Fitting a minibinder to a helical face of adenosylcobinamide kinase

This site posed a problem of mixed chemistry. Leucine, isoleucine, methionine and tyrosine side chains shared a helical surface with lysines, glutamate, glutamines and serines, so a binder had to cover greasy patches while accommodating polar groups that would otherwise face water. The target was the bifunctional adenosylcobinamide kinase/adenosylcobinamide-phosphate guanylyltransferase from Bacillaceae, and the binder had 64 residues. All structures and binding effects described here were computed, not measured.

Target sequence: MMIFVSGGVRSGKSSFAEQVVEGLADDSEQVHYIATSKAVDAEMIERISRHKQDRIALNRDWILWEQPYDIKKLISNFSSSNLILIDCLTILVANELFREGYNWTSEEYGKKLIQQLLSTFYMLNEKCKHIVIVSNELFSSGVASDKGSYMYMYVLGNLHQAIVQACDEAYFVQFGIPQLMKSKNEMRELR

Starting binder: MLFPKKEDGNYTLEDVELDLQVAEDWLDWVIENDVSDEDVEFAIKKAKESIEWAKEELEEIKKR

Co-folded model of the target and the binder:
Amino acid sequence: MMIFVSGGVRSGKSSFAEQVVEGLADDSEQVHYIATSKAVDAEMIERISRHKQDRIALNRDWILWEQPYDIKKLISNFSSSNLILIDCLTILVANELFREGYNWTSEEYGKKLIQQLLSTFYMLNEKCKHIVIVSNELFSSGVASDKGSYMYMYVLGNLHQAIVQACDEAYFVQFGIPQLMKSKNEMRELR
Amino acid sequence: MLFPKKEDGNYTLEDVELDLQVAEDWLDWVIENDVSDEDVEFAIKKAKESIEWAKEELEEIKKR
């Protein structure tokens, strides 16, 4: 399954995504945490260490990957019994779009990046048991007058639309409260 | 699957392009990495499936 979790800054979206992954994983299944931040802080390390401790109690395995971009490189480390948590798409897009030596003002580059990231998520979803993607809610309260902000919102906005269309479940988290925004089961009668 | 069959069959050329990109990415992944024999077989199978999806999507587009 592919699951999409969105919310604002400090919404509790990361903690909820971790709970979703824990609820989907069987006792012996390994969880991979992909941190896309270039600087993994002590709070994130501590949070992941608690999951490692819970893994021992629940016979579950957690592995941390520090991967700011090129997450496709990790695919050879994964199997059909693995669950993947990507935290987060927002930072991943910034890291990919604004790589040193790349032309982020190019619309062709922006469109290519959208396809490359969607292809990567497709590959992960096929190779792995479940993937959970965390992203920030798209919010703009100012004028998008600079080219960098425009291109970032263009790439991220297109990715959000495509992921929500493809995912099995989508959640919006606000004030620590998750809302189910999409489920493929809503289009089917439950038995 | 990330990109399931559309209920209305209303595919776009972008859908075709993405499925071809996925097929190419599976093959590039095998070429660029030292992967196991099982992973080679898996990637070839997935690349072929993505090509078949692209063909089906293109046929639906051509009917319009």

Each trial made a single substitution in the parent, meaning the best design so far.

In the first trial, p.Trp26Ile left a much weaker predicted binder. Trp26, in the binder's first helix, had packed against the target's Met123, whereas the variant could not be placed with confidence. The smaller, branched isoleucine probably could not replace the broad indole surface.

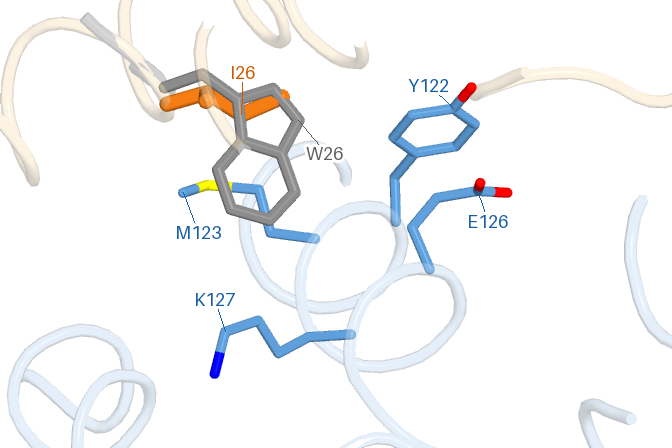
Binder p.Trp26Ile overlaid on the parent's pose, with the old side chain gray, the new one orange, and target Tyr122, Met123, Glu126 and Lys127 blue. Only one of the repeated predictions is pictured each time, with dashes for its possible hydrogen bonds; the text goes by what most predictions agree on, which may be fewer bonds.

According to the model, p.Lys46Phe sharply decreased binding. From the second helix, Lys46 had rested against the target's Glu126 and formed a salt bridge with it. Phenylalanine gave no reliable pose, perhaps because a bulky, uncharged ring made a poor neighbor for that carboxylate.

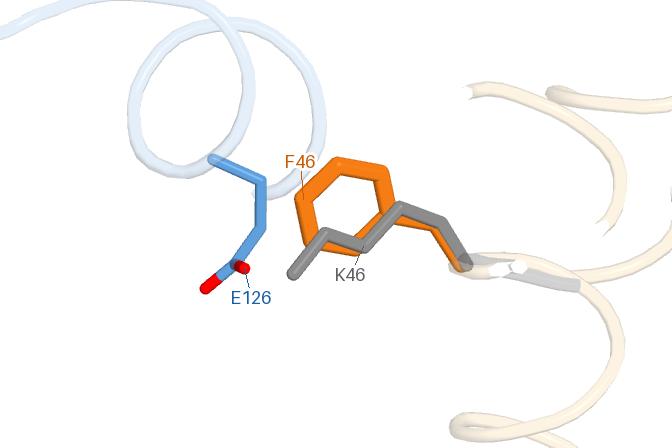
Binder p.Lys46Phe overlaid on the parent's pose beside target Glu126.

The substitution p.Asp25Glu was predicted to be strongly affinity-reducing. Asp25, in the first helix, had made a salt bridge to the target's Lys72 and a hydrogen bond to Ser119 while packing on Met123. Glutamate kept the charge, yet its binding mode was uncertain, suggesting that an extra methylene upset a close fit.

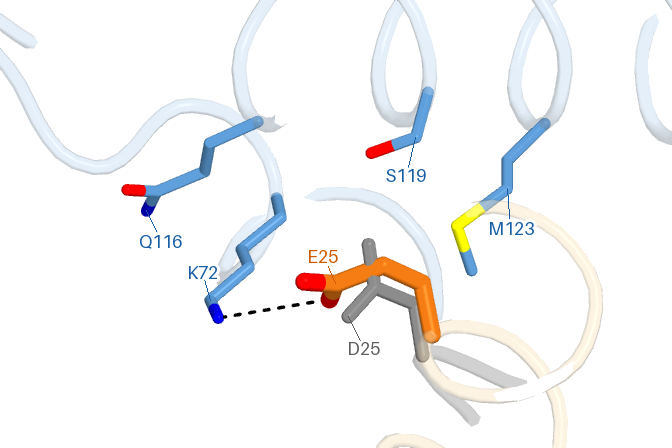
Binder p.Asp25Glu with target Lys72, Gln116, Ser119 and Met123.

With p.Phe3Arg, the binder far outperformed the parent in predicted binding. Phe3, in the N-terminal loop, had lain against the target's Leu118 and Ala166. Arginine instead packed on Tyr122 and paired with Glu126, plausibly because it combines a long nonpolar stem with a positive tip. Binder Leu18 gained contact with Ser119 and Tyr122, and Trp26 hydrogen-bonded to Glu126, although Leu2 left Tyr122 and Lys46 lost its salt bridge. This design became the parent.

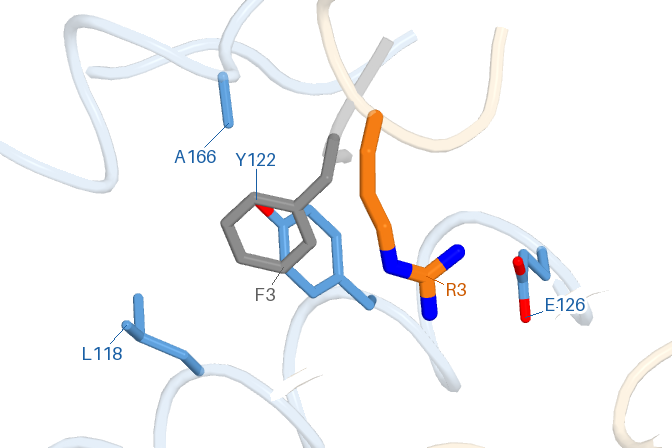
Binder p.Phe3Arg with target Leu118, Tyr122, Glu126 and Ala166.

Next, p.Glu14Asp yielded a binder modelled to grip about as firmly as the parent. Either acid at this first-helix position only grazed the target's Gln115, and losing the hydrogen bond from binder Trp26 to Glu126 had little apparent cost. The parent kept Glu14.

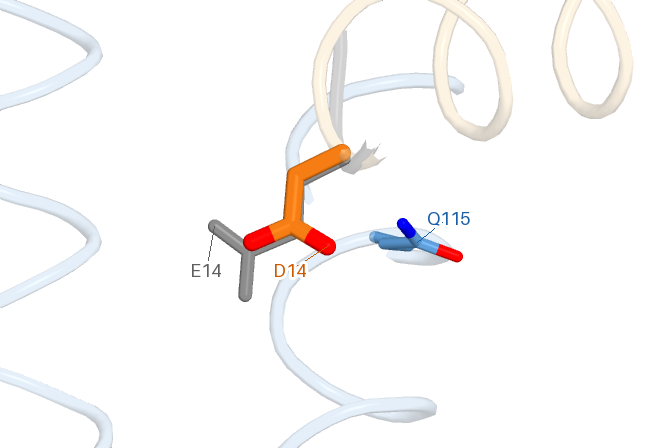
Binder p.Glu14Asp beside target Gln115.

The p.Leu18Ser substitution was expected to lower affinity greatly. Leu18, in the first helix, had covered the target's Gln115, Leu118, Ser119 and Tyr122, while serine only brushed Tyr122. A small hydroxyl side chain probably left too much of this patch uncovered.

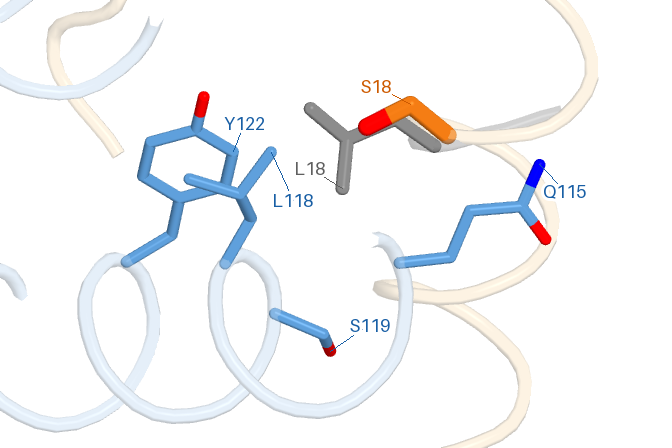
Binder p.Leu18Ser with target Gln115, Leu118, Ser119 and Tyr122.

Back in the loop, p.Arg3Ile left a weaker predicted binder. Isoleucine still packed on the target's Tyr122 but could not pair with Glu126. That glutamate regained binder Lys46 as a partner, but lost its hydrogen bond to Trp26 and sat near the like-charged binder Glu49. Packing alone seemed insufficient at position 3.

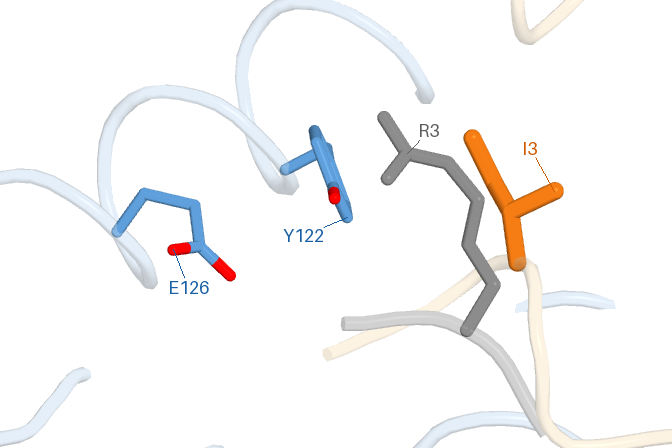
Binder p.Arg3Ile with target Tyr122 and Glu126.

In the model, p.Pro4Val decreased binding. Pro4 had rested on the target's Ala166, whereas valine found no lasting contact, and binder Glu49 again approached Glu126. Proline's ring restricts the backbone and may have helped position the loop.

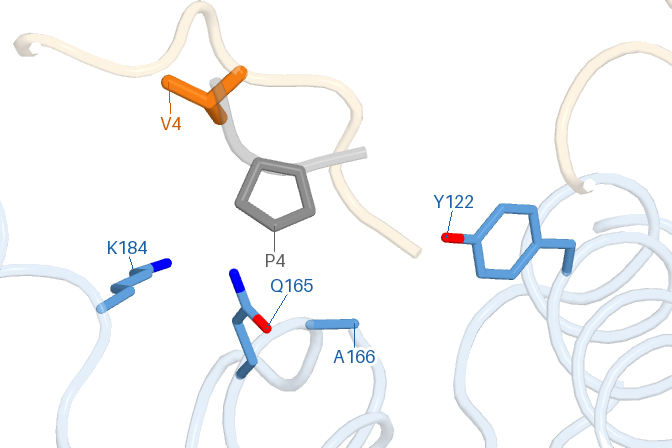
Binder p.Pro4Val with target Tyr122, Gln165, Ala166 and Lys184.

The prediction classed p.Phe42Glu as strongly affinity-reducing. Phe42, in the second helix, had lain against the target's Glu126 and Lys127, and glutamate kept no stable contact with either. The ring presumably covered their aliphatic portions, while an acid offered less surface and risked repulsion from Glu126.

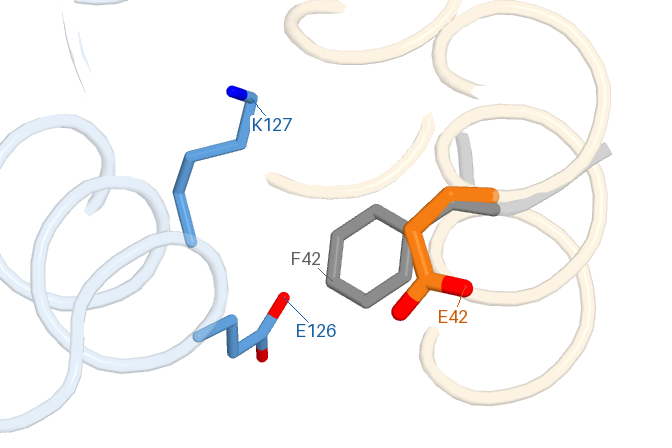
Binder p.Phe42Glu with target Glu126 and Lys127.

Carrying p.Asp25Gly, the binder underperformed the parent in predicted affinity. Glycine gave up the salt bridge to the target's Lys72 and the hydrogen bond to Ser119, and hardly reached Met123. Binder Gln21 picked up Gln115, but Pro4 left Ala166. The missing polar bonds were a likely cost, as was glycine's poor helix propensity.

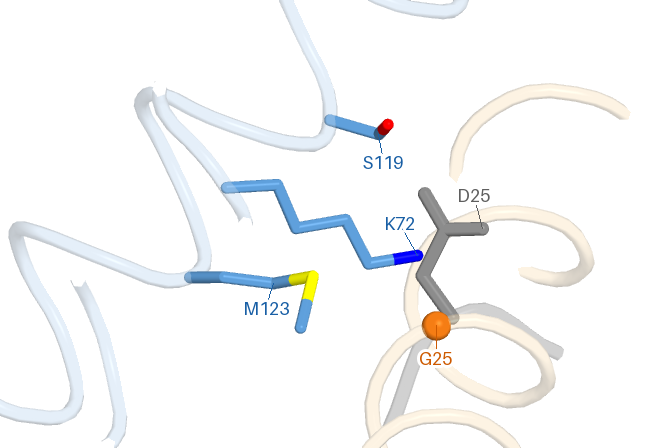
Binder p.Asp25Gly with target Lys72, Ser119 and Met123.

The p.Arg3Lys variant was modelled to hold the target about as firmly as the parent. Lysine packed on the target's Tyr122 without bridging to Glu126, which instead engaged binder Lys46 and the backbone of Leu2. Taken with the isoleucine result, this suggested that a long, positive side chain mattered more than that particular salt bridge. Arg3 stayed.

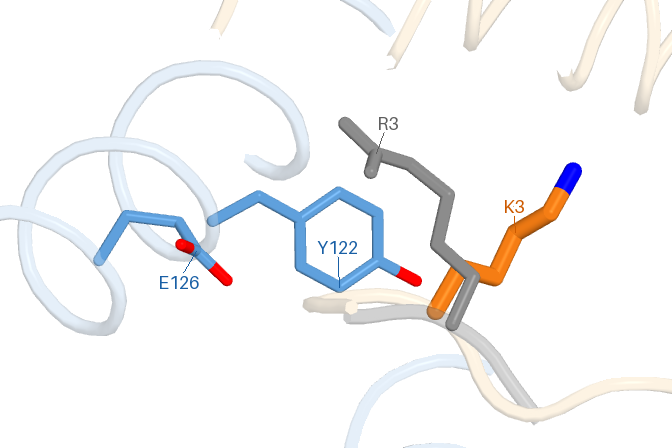
Binder p.Arg3Lys with target Tyr122 and Glu126.

In the first helix, p.Trp29Leu was expected to raise affinity. Trp29 had packed on the target's Ile75, Ser76 and Lys127 and hydrogen-bonded to Ser76. Leucine kept the packing on Ile75 and Ser76, gave up the rest, and reached Met123, perhaps fitting better between the nonpolar side chains. The binder's Leu2 backbone bonded to Glu126, Trp26 traded its hydrogen bond to Glu126 for packing, and Leu18 and Val22 lost contact with Ser119 and Tyr122, respectively. This variant, with Arg3 and Leu29, became the parent.

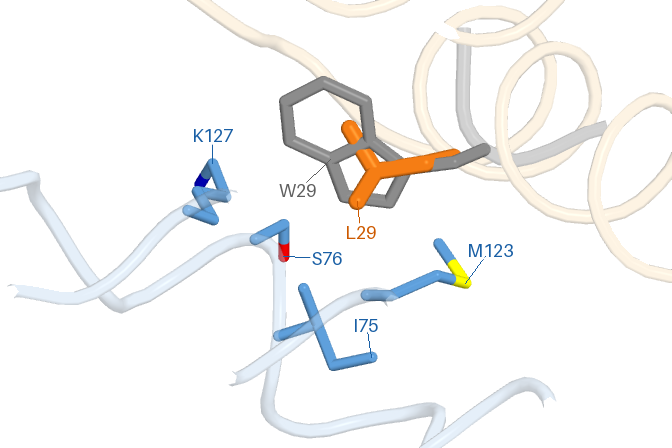
Binder p.Trp29Leu with target Ile75, Ser76, Met123 and Lys127.

On that background, p.Glu14Ile left a much weaker predicted binder. In this parent, the Glu14 backbone hydrogen-bonded to the target's Gln115, which isoleucine merely skimmed. Binder Leu2, Trp26 and Leu29 also lost contacts. The helix may have shifted, although the contacts did not show why a side-chain change here cost so much.

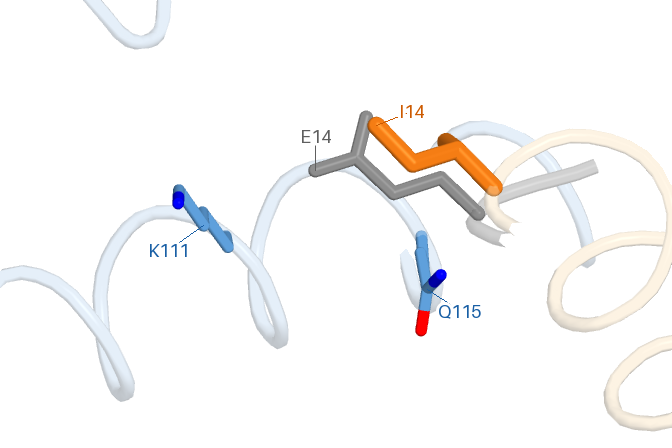
Binder p.Glu14Ile with target Lys111 and Gln115.

According to the model, p.Asn33Leu decreased binding. Asn33, in the loop between the helices, had packed on the target's Ser76 and hydrogen-bonded to it. Leucine, similar in size but lacking the amide, made only glancing contact with Lys73 and Ser76, and binder Leu29 lost Met123. This edge seemed to prefer a polar partner.

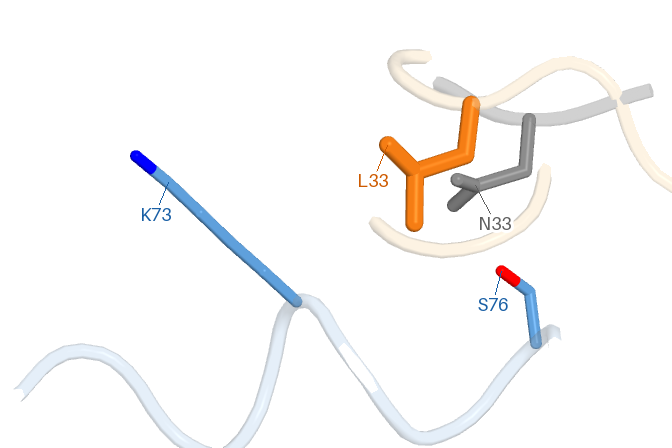
Binder p.Asn33Leu with target Lys73 and Ser76.

The p.Leu18Asp substitution was predicted to be strongly affinity-reducing. Aspartate formed a hydrogen bond to the target's Gln115 but surrendered leucine's packing on Gln115, Leu118 and Tyr122, and the backbone bonds from binder Leu2 and Glu14 disappeared. As with serine, a short polar group seemed a poor replacement for hydrophobic cover.

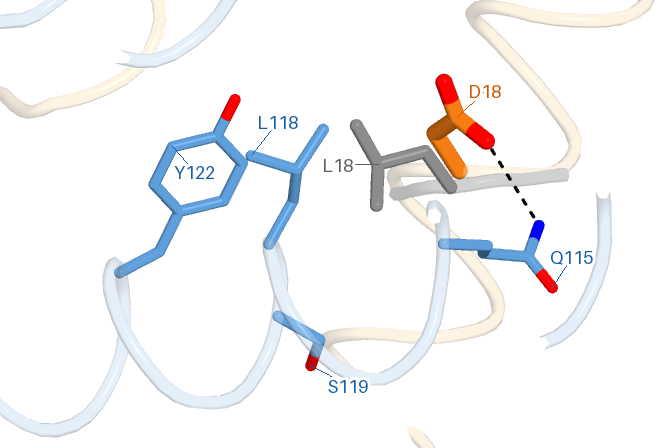
Binder p.Leu18Asp with target Gln115, Leu118, Ser119 and Tyr122.

Tried on the Leu29 parent, p.Asp25Gly again underperformed in predicted binding. The bonds to the target's Lys72 and Ser119 vanished, and binder Leu29 slipped off Met123. Renewed packing of binder Leu18 on Ser119 and Val22 on Tyr122 apparently did not compensate.

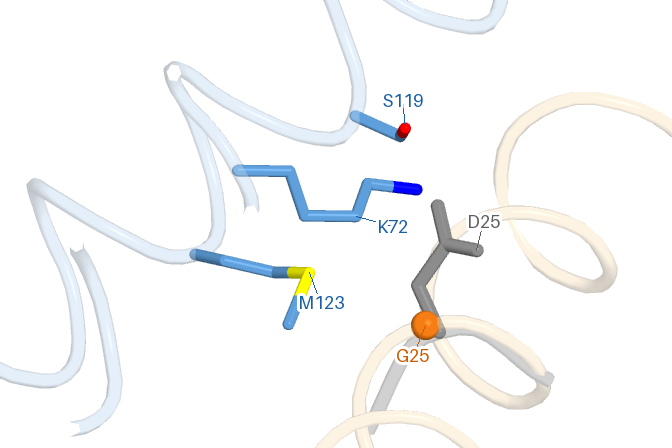
Binder p.Asp25Gly in the Leu29 background with target Lys72, Ser119 and Met123.

The p.Asp25Asn variant was modelled to grip far less firmly than the parent. Asparagine hydrogen-bonded to the target's Lys72 and Ser119 and still packed on Met123, but the salt bridge was gone. Binder Gln21 gained a hydrogen bond to Gln116, while Leu29 lost Met123. Together with the glutamate result, this implied that both charge and length mattered, though the contacts did not explain why glycine had cost less.

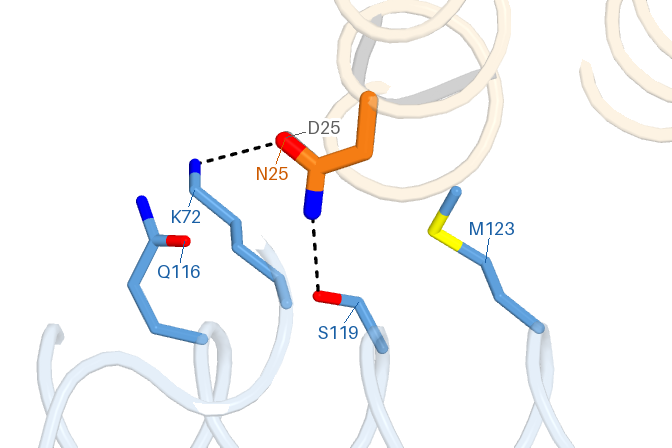
Binder p.Asp25Asn with target Lys72, Gln116, Ser119 and Met123.

The best design overall carried p.Phe3Arg and p.Trp29Leu. Its interface was confidently modelled, and its predicted binding was far better than that of the starting binder.

Final binder: MLRPKKEDGNYTLEDVELDLQVAEDWLDLVIENDVSDEDVEFAIKKAKESIEWAKEELEEIKKR

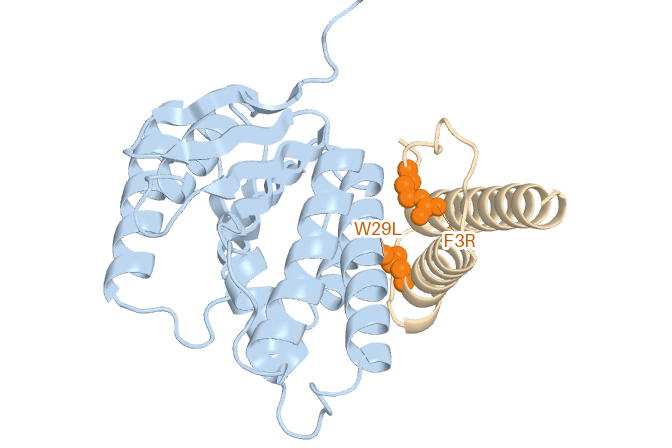
The final complex, with the target pale blue, the binder pale orange, and the side chains changed by p.Phe3Arg and p.Trp29Leu as orange spheres.

For this target, the predictions favored hydrophobic cover from binder Leu18 over Leu118 and Tyr122, Trp26 over Met123, and Phe42 over Glu126 and Lys127, with leucine preferred to tryptophan at position 29 beside Ile75 and Met123. They also favored well-placed polar partners: Asp25 for the target's Lys72 and Ser119, Asn33 for Ser76, and Lys46 for Glu126. Binder Asp39 paired with Lys127 but was never varied. The binder's N-terminal loop did best with arginine or lysine at position 3, against Tyr122, followed by proline, and position 14 tolerated either acid where the two were compared.

The predictions argued against short polar residues at binder position 18, an acid at 42, a shrunken side chain at 26, and the nonpolar replacements tried at 14, 33 and 46. They also disfavored every replacement tried for Asp25, including those that looked most conservative.